The target is the Nudix hydrolase domain-containing protein from Bergeyella zoohelcum.

Target sequence: MKNIPHQFSIRVYGCAVKDSHVLVSHEHYQGSYFTKFPGGGVEFGEGLHDALIREWKEEMGLDISIQAHFYTQDFFQSSAFDATVQIVTVYYLVDILNEKQLEILDHRLQEVRWLPISSENPMTFPVDQLVLEKLKSTFLL

Starting minibinder sequence: MSKEEQLQQRLRKFRQHVAALIRKHRRRIARARAFGPPKIEEYDREFLQDIAEVIDDFLSFLQRLL

Computed backbone of the complex, before any changes:
């Protein structure tokens, strides 16, 4: 069963939208670089909101308020780093409560920046590309 | 910034990353024992991979600095 999924990973991400910009992270892992929305894996004993709040605090020192569900991945996807893991991704709209306290705390995290939503889509993974296009439809004319 | 200042700054970051990985690992193990099926071997492997990356990043910095 080397090349097929036999376990699930649930991952949650936040889209903080401000002034027609969205916060994105540039990350490095296993020799590759990615542009992503900040977030991570749900741990046992957590709800989706708890996991997202924890991930933003751990990675960036940010406190967030979750405003709304935005998108749940509805197609099959395996992990880019482990084909035995099937992933399900969930995206929330969030507000940052302490933006001035942003700092890079996670070793994979190279940079965090405000991306103009109108930008040519820089997102690395197909699901993140789709979410940015949905943000354009939602927050731009 | 001097080489010494660069080294001290990077050493602080290295210590922060290692401490964070240890805290995350301990939390994940505790949760697996309390709430879900045991995945201790998988969590140990992931932790060791992350630690190795943090170590390799620091060693690469030293090679460039010195």
């Amino acid at each position: 069963m080397k090349n097929i999924p036999h376990q699930f990973s649930i991952r949650v991400y936040g889209c903080a939208v401000k002034d027609s910009h969205v916060l994105v992270s540039h990350e490095h892992y296993q020799g590759s670089y990615f542009t992503k929305f900040p977030g991570g894996g749900v741990e046992f004993g957590e709800g989706l909101h708890d996991a997202l709040i924890r991930e933003w605090k751990e990675e960036m020192g940010l406190d967030i308020s979750i405003q709304a569900h935005f998108y749940t991945q509805d197609f099959f996807q395996s992990s880019a780093f482990d084909a035995t893991v099937q992933i399900v991704t969930v995206y929330y709209l969030v507000d940052i409560l302490n933006e001035k306290q942003l700092e890079i705390l996670d070793h994979r995290l190279q940079e965090v920046r405000w991306l103009p939503i109108s930008s040519e889509n820089p997102m690395t993974f197909p699901v993140d590309q789709l979410v940015l296009e949905k943000l354009k439809s939602t927050f731009l004319l | 910034m001097s080489k010494e200042e660069q080294l001290q700054q990077r050493l602080r970051k290295f210590r922060q990353h290692v401490a964070a990985l240890i805290r995350k690992h301990r939390r994940r193990i505790a949760r697996a024992r309390a709430f879900g099926p045991p995945k201790i071997e998988e969590y140990d492997r992931e932790f060791l991979q992350d630690i190795a990356e943090v170590i390799d990043d620091f060693l690469s910095f030293l090679q460039r600095l010195l």

All structures and binding outcomes here are computed predictions, not measurements.

## Mutant 1

Do K13→E and R27→K make the binder stick better to the target? No, predicted binding gets worse, and no reliable bound structure emerges. In the starting design, K13 hydrogen-bonds to the backbone of target I104, and R27 forms salt bridges with target E43 and E58. Reversing the first charge or losing arginine's broad, forked tip could each be responsible.

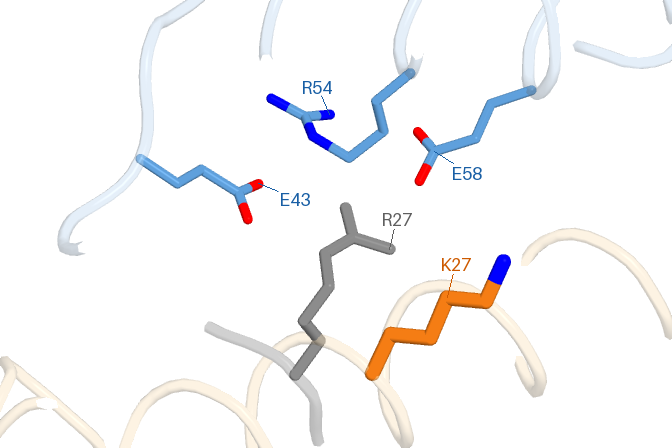
R27→K beside target E43, R54 and E58, with the old side chain gray, the new one orange and target residues blue. Throughout, dashed lines are the polar contacts of just the one model drawn; the text counts only contacts that most of the models share.

## Mutant 2

Can a mutant with R28→E and E53→T out-bind the starting design? No, it is predicted to fall far short, with its placement uncertain. R28 originally rests against target E43, so glutamate there may be repelled. Threonine may also be too short to copy E53, which touches target Y29 and hydrogen-bonds to the backbone of Q30.

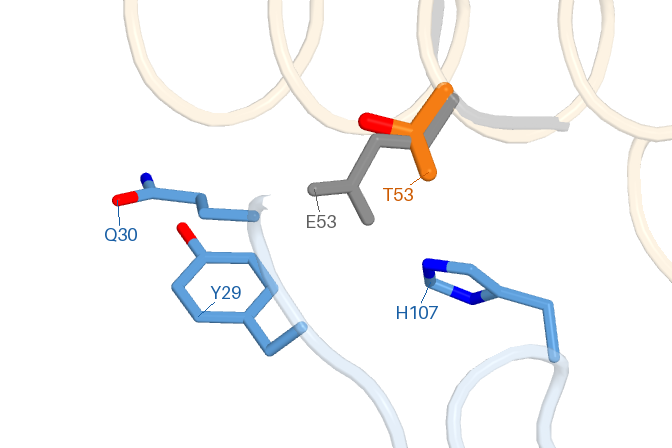
E53→T laid onto the earlier design's pose, near target Y29, Q30 and H107.

## Mutant 3

Suppose someone swaps in D50→H. Is that an upgrade? No, it is a predicted downgrade. D50, on the binder's second helix, lies against target H107 and forms a salt bridge with R108. Histidine touches both but offers R108 only a hydrogen bond, suggesting that the negative charge matters. Binder E53 also moves its hydrogen bond from target Q30 to H107.

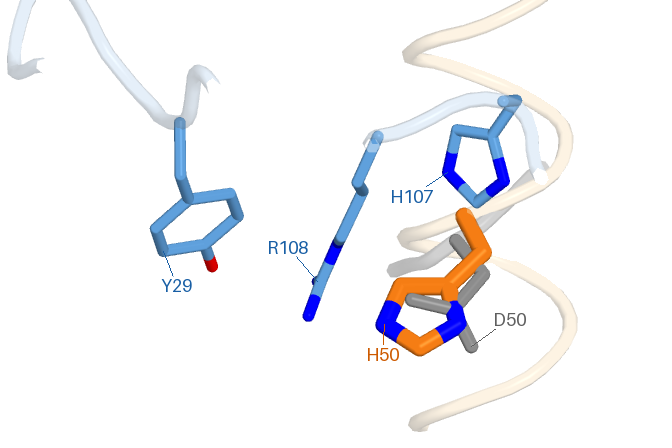
D50→H with target Y29, H107 and R108.

## Mutant 4

Briefly, what do G36→A and K39→L do for binding? They are predicted to improve it, and both are carried forward. G36, in the binder's loop, and K39, on its second helix, only graze target F44. Alanine and leucine both settle against that ring, plausibly giving it better nonpolar cover, though their shares cannot be separated.

Elsewhere, binder R28 gains a salt bridge with target E43, and R31 a hydrogen bond to the backbone of G45. Binder E53 leaves target Y29 and Q30 to hydrogen-bond with H107.

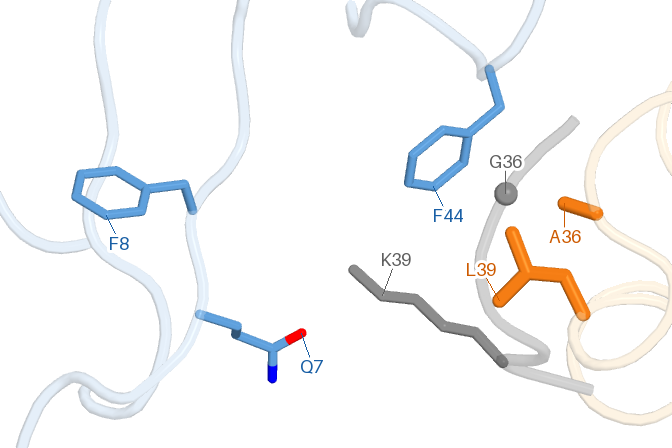
K39→L and G36→A with target Q7, F8 and F44.

## Mutant 5

Would R27→Y and R31→N help the binder hold on? No, modelled binding is much worse than for the best design so far, with no dependable docking. These first-helix arginines face an acidic patch on the target, R27 pairing with E43 and E58, and R31 with E43 and E46. Two neutral replacements cannot make those salt bridges, which probably outweighs any relief from repulsion by target R54.

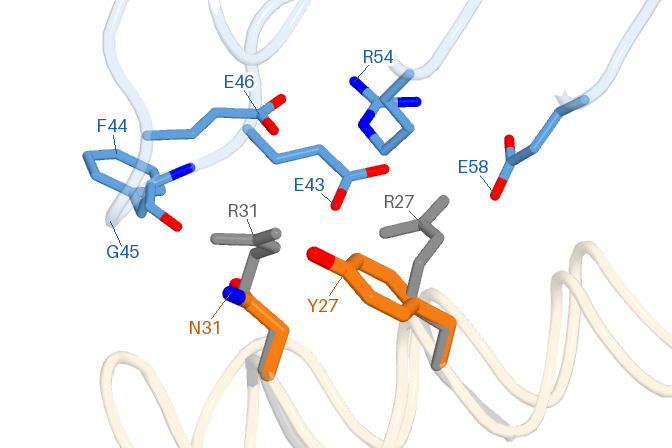
R27→Y and R31→N laid onto the earlier design's pose, near target E43, E46, R54 and E58.

## Mutant 6

Can the Y43→K mutant beat the best design so far? No, it falls well short in the prediction and has no clear bound position. Binder Y43 makes no lasting contact with the target, so contacts do not explain this. The tyrosine may help hold the binder's own helices together.

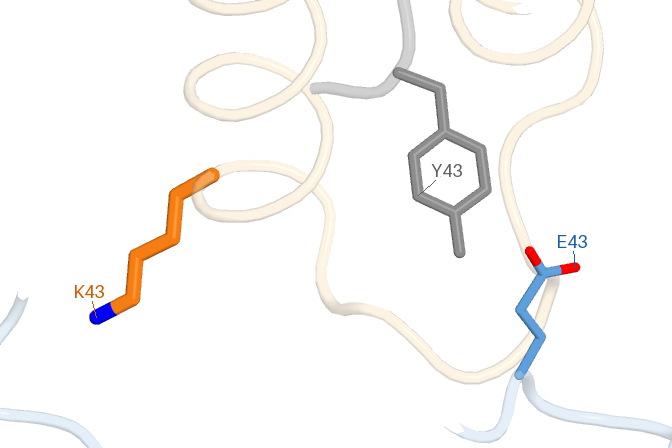
Binder Y43→K laid onto the earlier design's pose, near target E43.

## Mutant 7

Would swapping in R31→Y alone be an upgrade? No, it is a large predicted downgrade, and the complex becomes uncertain. Besides bridging target E43 and E46, R31 hydrogen-bonds to the backbone of G45. A neutral, rigid ring seems a poor substitute for a long, charged side chain that serves all three.

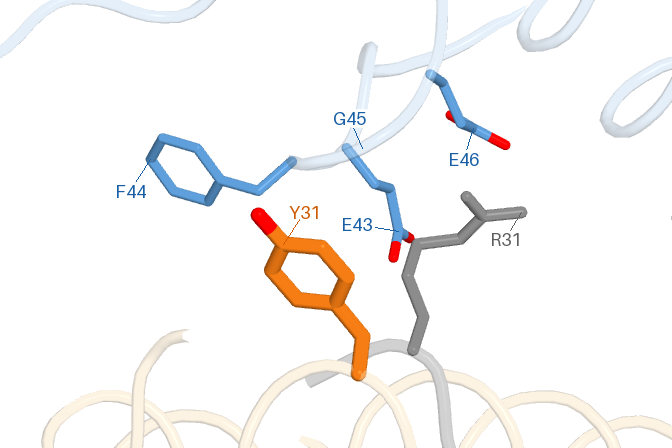
R31→Y with target E43, F44, G45 and E46.

## Mutant 8

What about H17→F with R33→E? The pair improves predicted binding and joins the best design so far. On the first helix, H17 touches only target H107, whereas phenylalanine lies along I104, L105, D106 and H107. Its larger, nonpolar ring probably suits this target loop. Binder position 33 has no persistent target contact before or after, but an indirect contribution cannot be excluded.

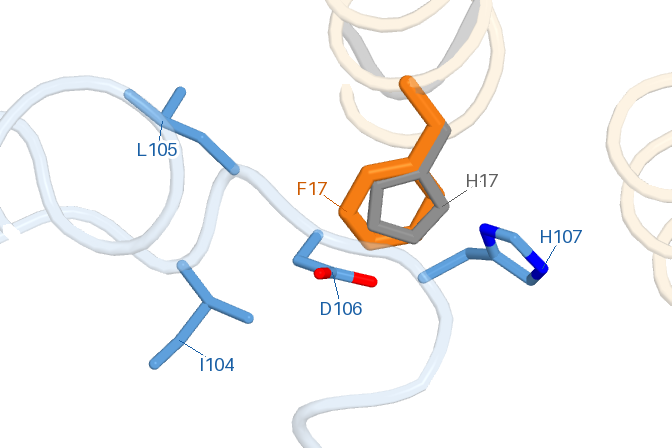
H17→F with target I104, L105, D106 and H107.

## Mutant 9

Do F17→I and F35→P give a tighter grip? No, the computed binding is far worse, and no convincing complex forms. Each replacement removes a ring from the interface, since F17 covers target I104 through H107 and F35 covers F44 and G45. Isoleucine has less reach, and proline may distort the end of the first helix. Either could account for the loss.

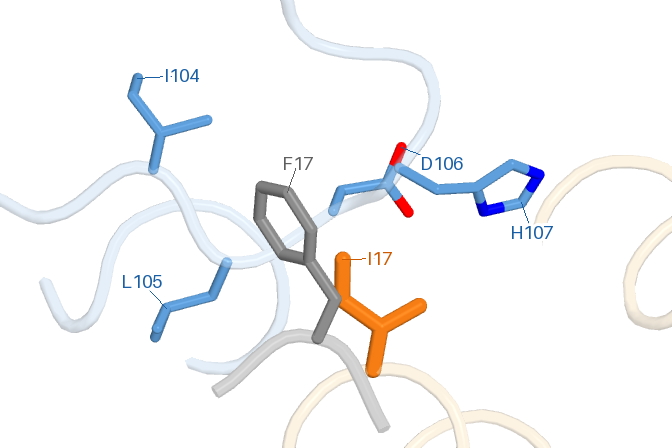
F17→I beside target I104, L105, D106 and H107.

## Mutant 10

Can the Q16→R mutant out-bind the best design so far? Yes, it is predicted to, and the replacement is kept. Q16, on the first helix, hardly reaches target E103 and I104. Arginine lies against E103 and L105, forms a salt bridge with E103, and hydrogen-bonds to the backbone of I104, a bond that binder K13 gives up. Its length and positive charge appear well matched to this loop.

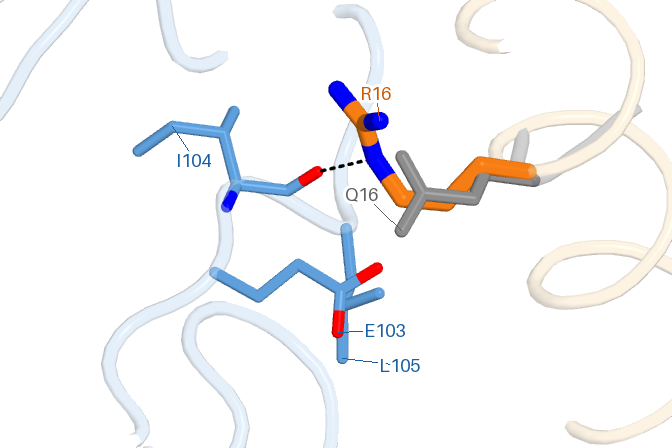
Q16→R with target E103, I104 and L105.

## Mutant 11

Suppose D50→K goes in. Is that a step up? No, it is a long step down in predicted binding, with no trustworthy placement on the target. Lysine puts a positive charge where aspartate pairs with target R108, so an attraction probably becomes a repulsion.

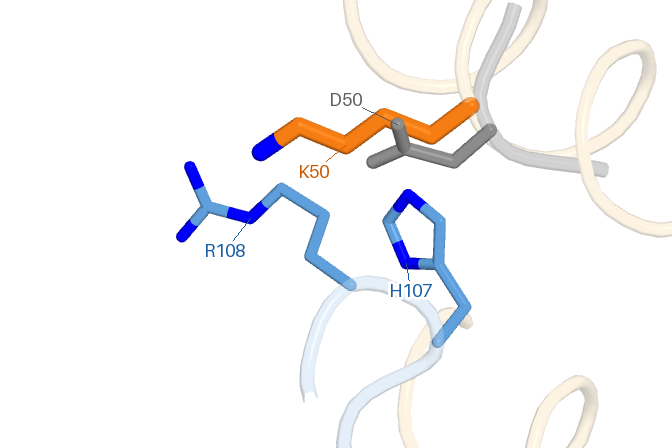
D50→K beside target H107 and R108.

## Mutant 12

In short, how do R31→H and L39→V affect binding? They are expected to impair it severely. Histidine hydrogen-bonds to the backbone of target F44 but loses arginine's salt bridges to E43 and E46. Valine still touches F44, while binder F35 no longer does. The missing bridges are a likely cause, though thinner cover on F44 may contribute.

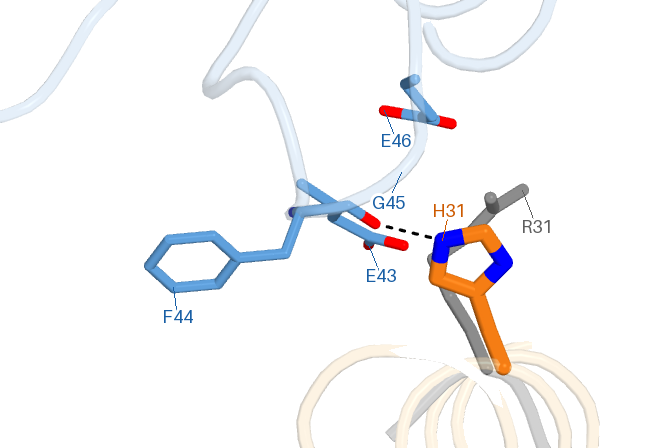
R31→H with target E43, F44, G45 and E46.

## Mutant 13

Do A52→R and S60→D make the binder stick better? No, predicted binding stays roughly where it was, and neither is kept. Both positions are on the second helix, with no stable target contact before or after. The new charges presumably have no partner within reach.

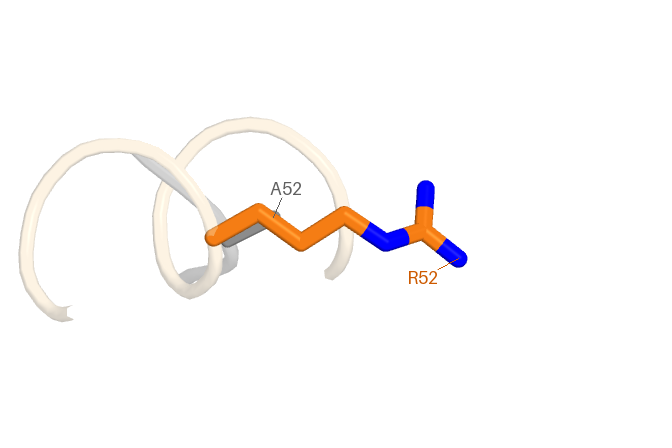
A52→R, with no target residue close enough to be drawn.

## Mutant 14

Can the D50→N mutant overtake the best design so far? No, it is predicted to trail far behind, and its docking is unresolved. Asparagine is nearly aspartate's size and shape but has no charge. Together with the histidine and lysine results, this points to the salt bridge with target R108 as the key feature of binder position 50.

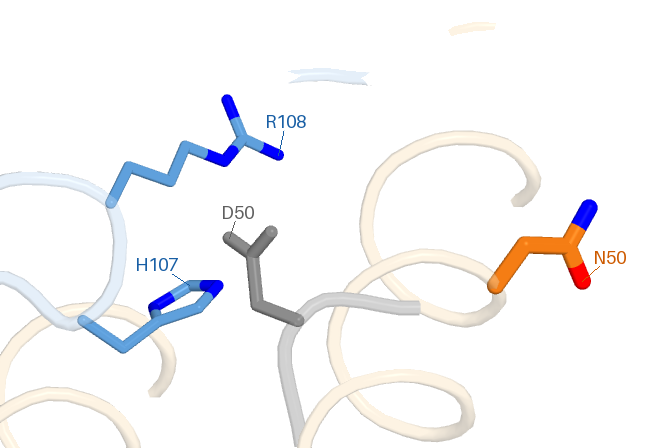
D50→N laid onto the earlier design's pose, near target H107 and R108.

## Mutant 15

If someone swaps in L39→F, is that an upgrade? No, it is a major downgrade in modelled binding. Phenylalanine touches target F44 just as leucine does, but binder R31 now also meets F44 and loses its hydrogen bond to the backbone of G45. The bulkier ring may disturb the fit, so nonpolar character alone seems insufficient here.

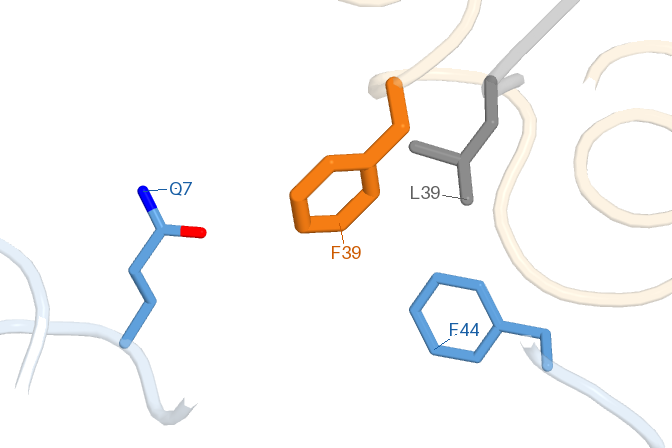
L39→F with target Q7 and F44.

## Mutant 16

And L21→K with E53→Q? They sharply impair predicted binding. Lysine keeps leucine's contact with target H107 and adds a salt bridge to D106. Glutamine touches H107 but lacks the hydrogen bond to it and the salt bridge to target R108 that E53 makes at this stage. Binder R16 and A20 also lose contact with target L105, and R28 loses its bridge to E43. One new charge pair apparently cannot repay these losses.

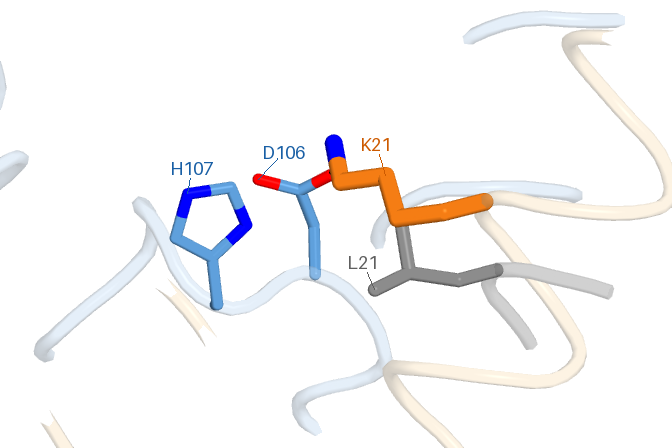
L21→K with target D106 and H107.

## Mutant 17

Does R31→Y help the binder stick now that F17, E33 and R16 are in place? No, predicted binding is again much worse. Tyrosine lies against target F44 and G45, without arginine's salt bridges or backbone hydrogen bond. It also seems to displace its neighbors, as binder F35 loses contact with both residues and A36 with F44.

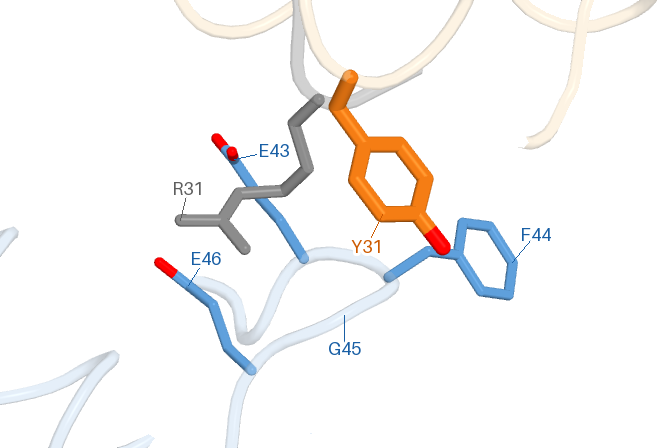
R31→Y beside target E43, F44, G45 and E46.

## Mutant 18

Can the F17→N mutant outdo the best design so far? No, it falls short in the prediction. The small, polar asparagine touches only target H107, giving up I104, L105 and D106, and binder A20 slips off L105. Made alone, this replacement supports the idea that phenylalanine's broad coverage of the loop is useful.

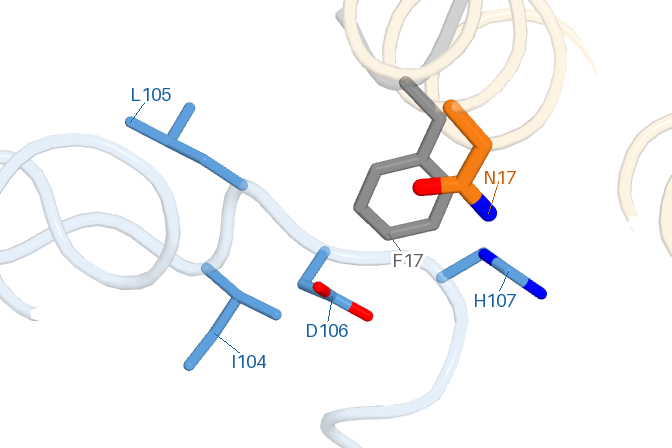
F17→N with target I104, L105, D106 and H107.

## Mutant 19

Suppose K24→R and R31→I go in together. Is that an upgrade? No, it is a steep predicted downgrade. K24 only brushes target E58, and arginine there only brushes E43 and E58. Isoleucine at 31 touches target F44 but forfeits the bonds to E43, E46 and G45. That is the likelier cause, since every mutant lacking R31 fares badly.

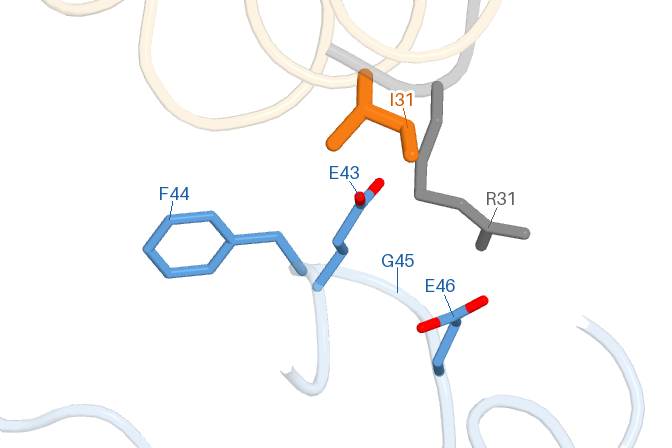
R31→I with target E43, F44, G45 and E46.

## What this target wants

The best design overall is mutant 10, which carries Q16→R, H17→F, R33→E, G36→A and K39→L. It is predicted to bind far better than the starting design, and its interface is modelled with confidence.

Final sequence: MSKEEQLQQRLRKFRRFVAALIRKHRRRIARAEAFAPPLIEEYDREFLQDIAEVIDDFLSFLQRLL

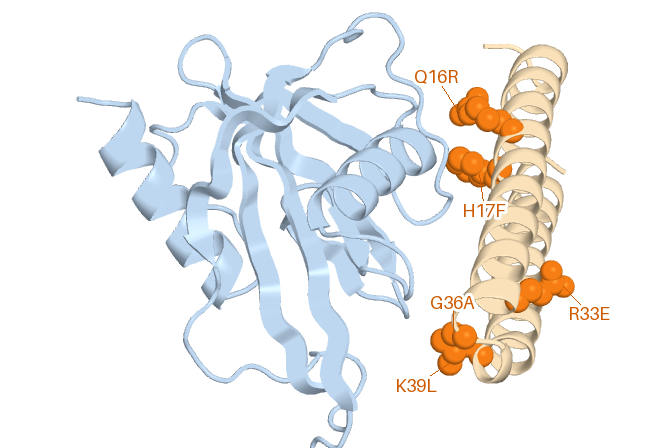
The whole final complex, with the target pale blue, the binder pale orange and side chains that differ from the start shown as orange spheres.

At the target's acidic patch of E43, E46 and E58, the predictions favor positive charge, supplied by binder R27, R28 and R31. The evidence is clearest for R31, as the other two are only replaced in pairs. Next door, target F44 suits a close nonpolar cover from binder F35, A36 and L39, with leucine preferred over phenylalanine at 39.

Along the target loop from E103 to R108, the predictions favor arginine at binder position 16 to reach E103 and the I104 backbone, and phenylalanine at 17 to lie along the loop. Nonpolar A20 meets target L105, while L21 and V54 meet H107. Target R108 calls for a negative partner, clearly at D50 and possibly at E53.

The predictions argue against removing the charge of binder R31 or D50, crowding target F44, or putting a small polar residue at 17. They also warn against assuming that a residue without target contacts is free to change: replacements at binder 52 and 60 make little difference together, but Y43→K is very costly.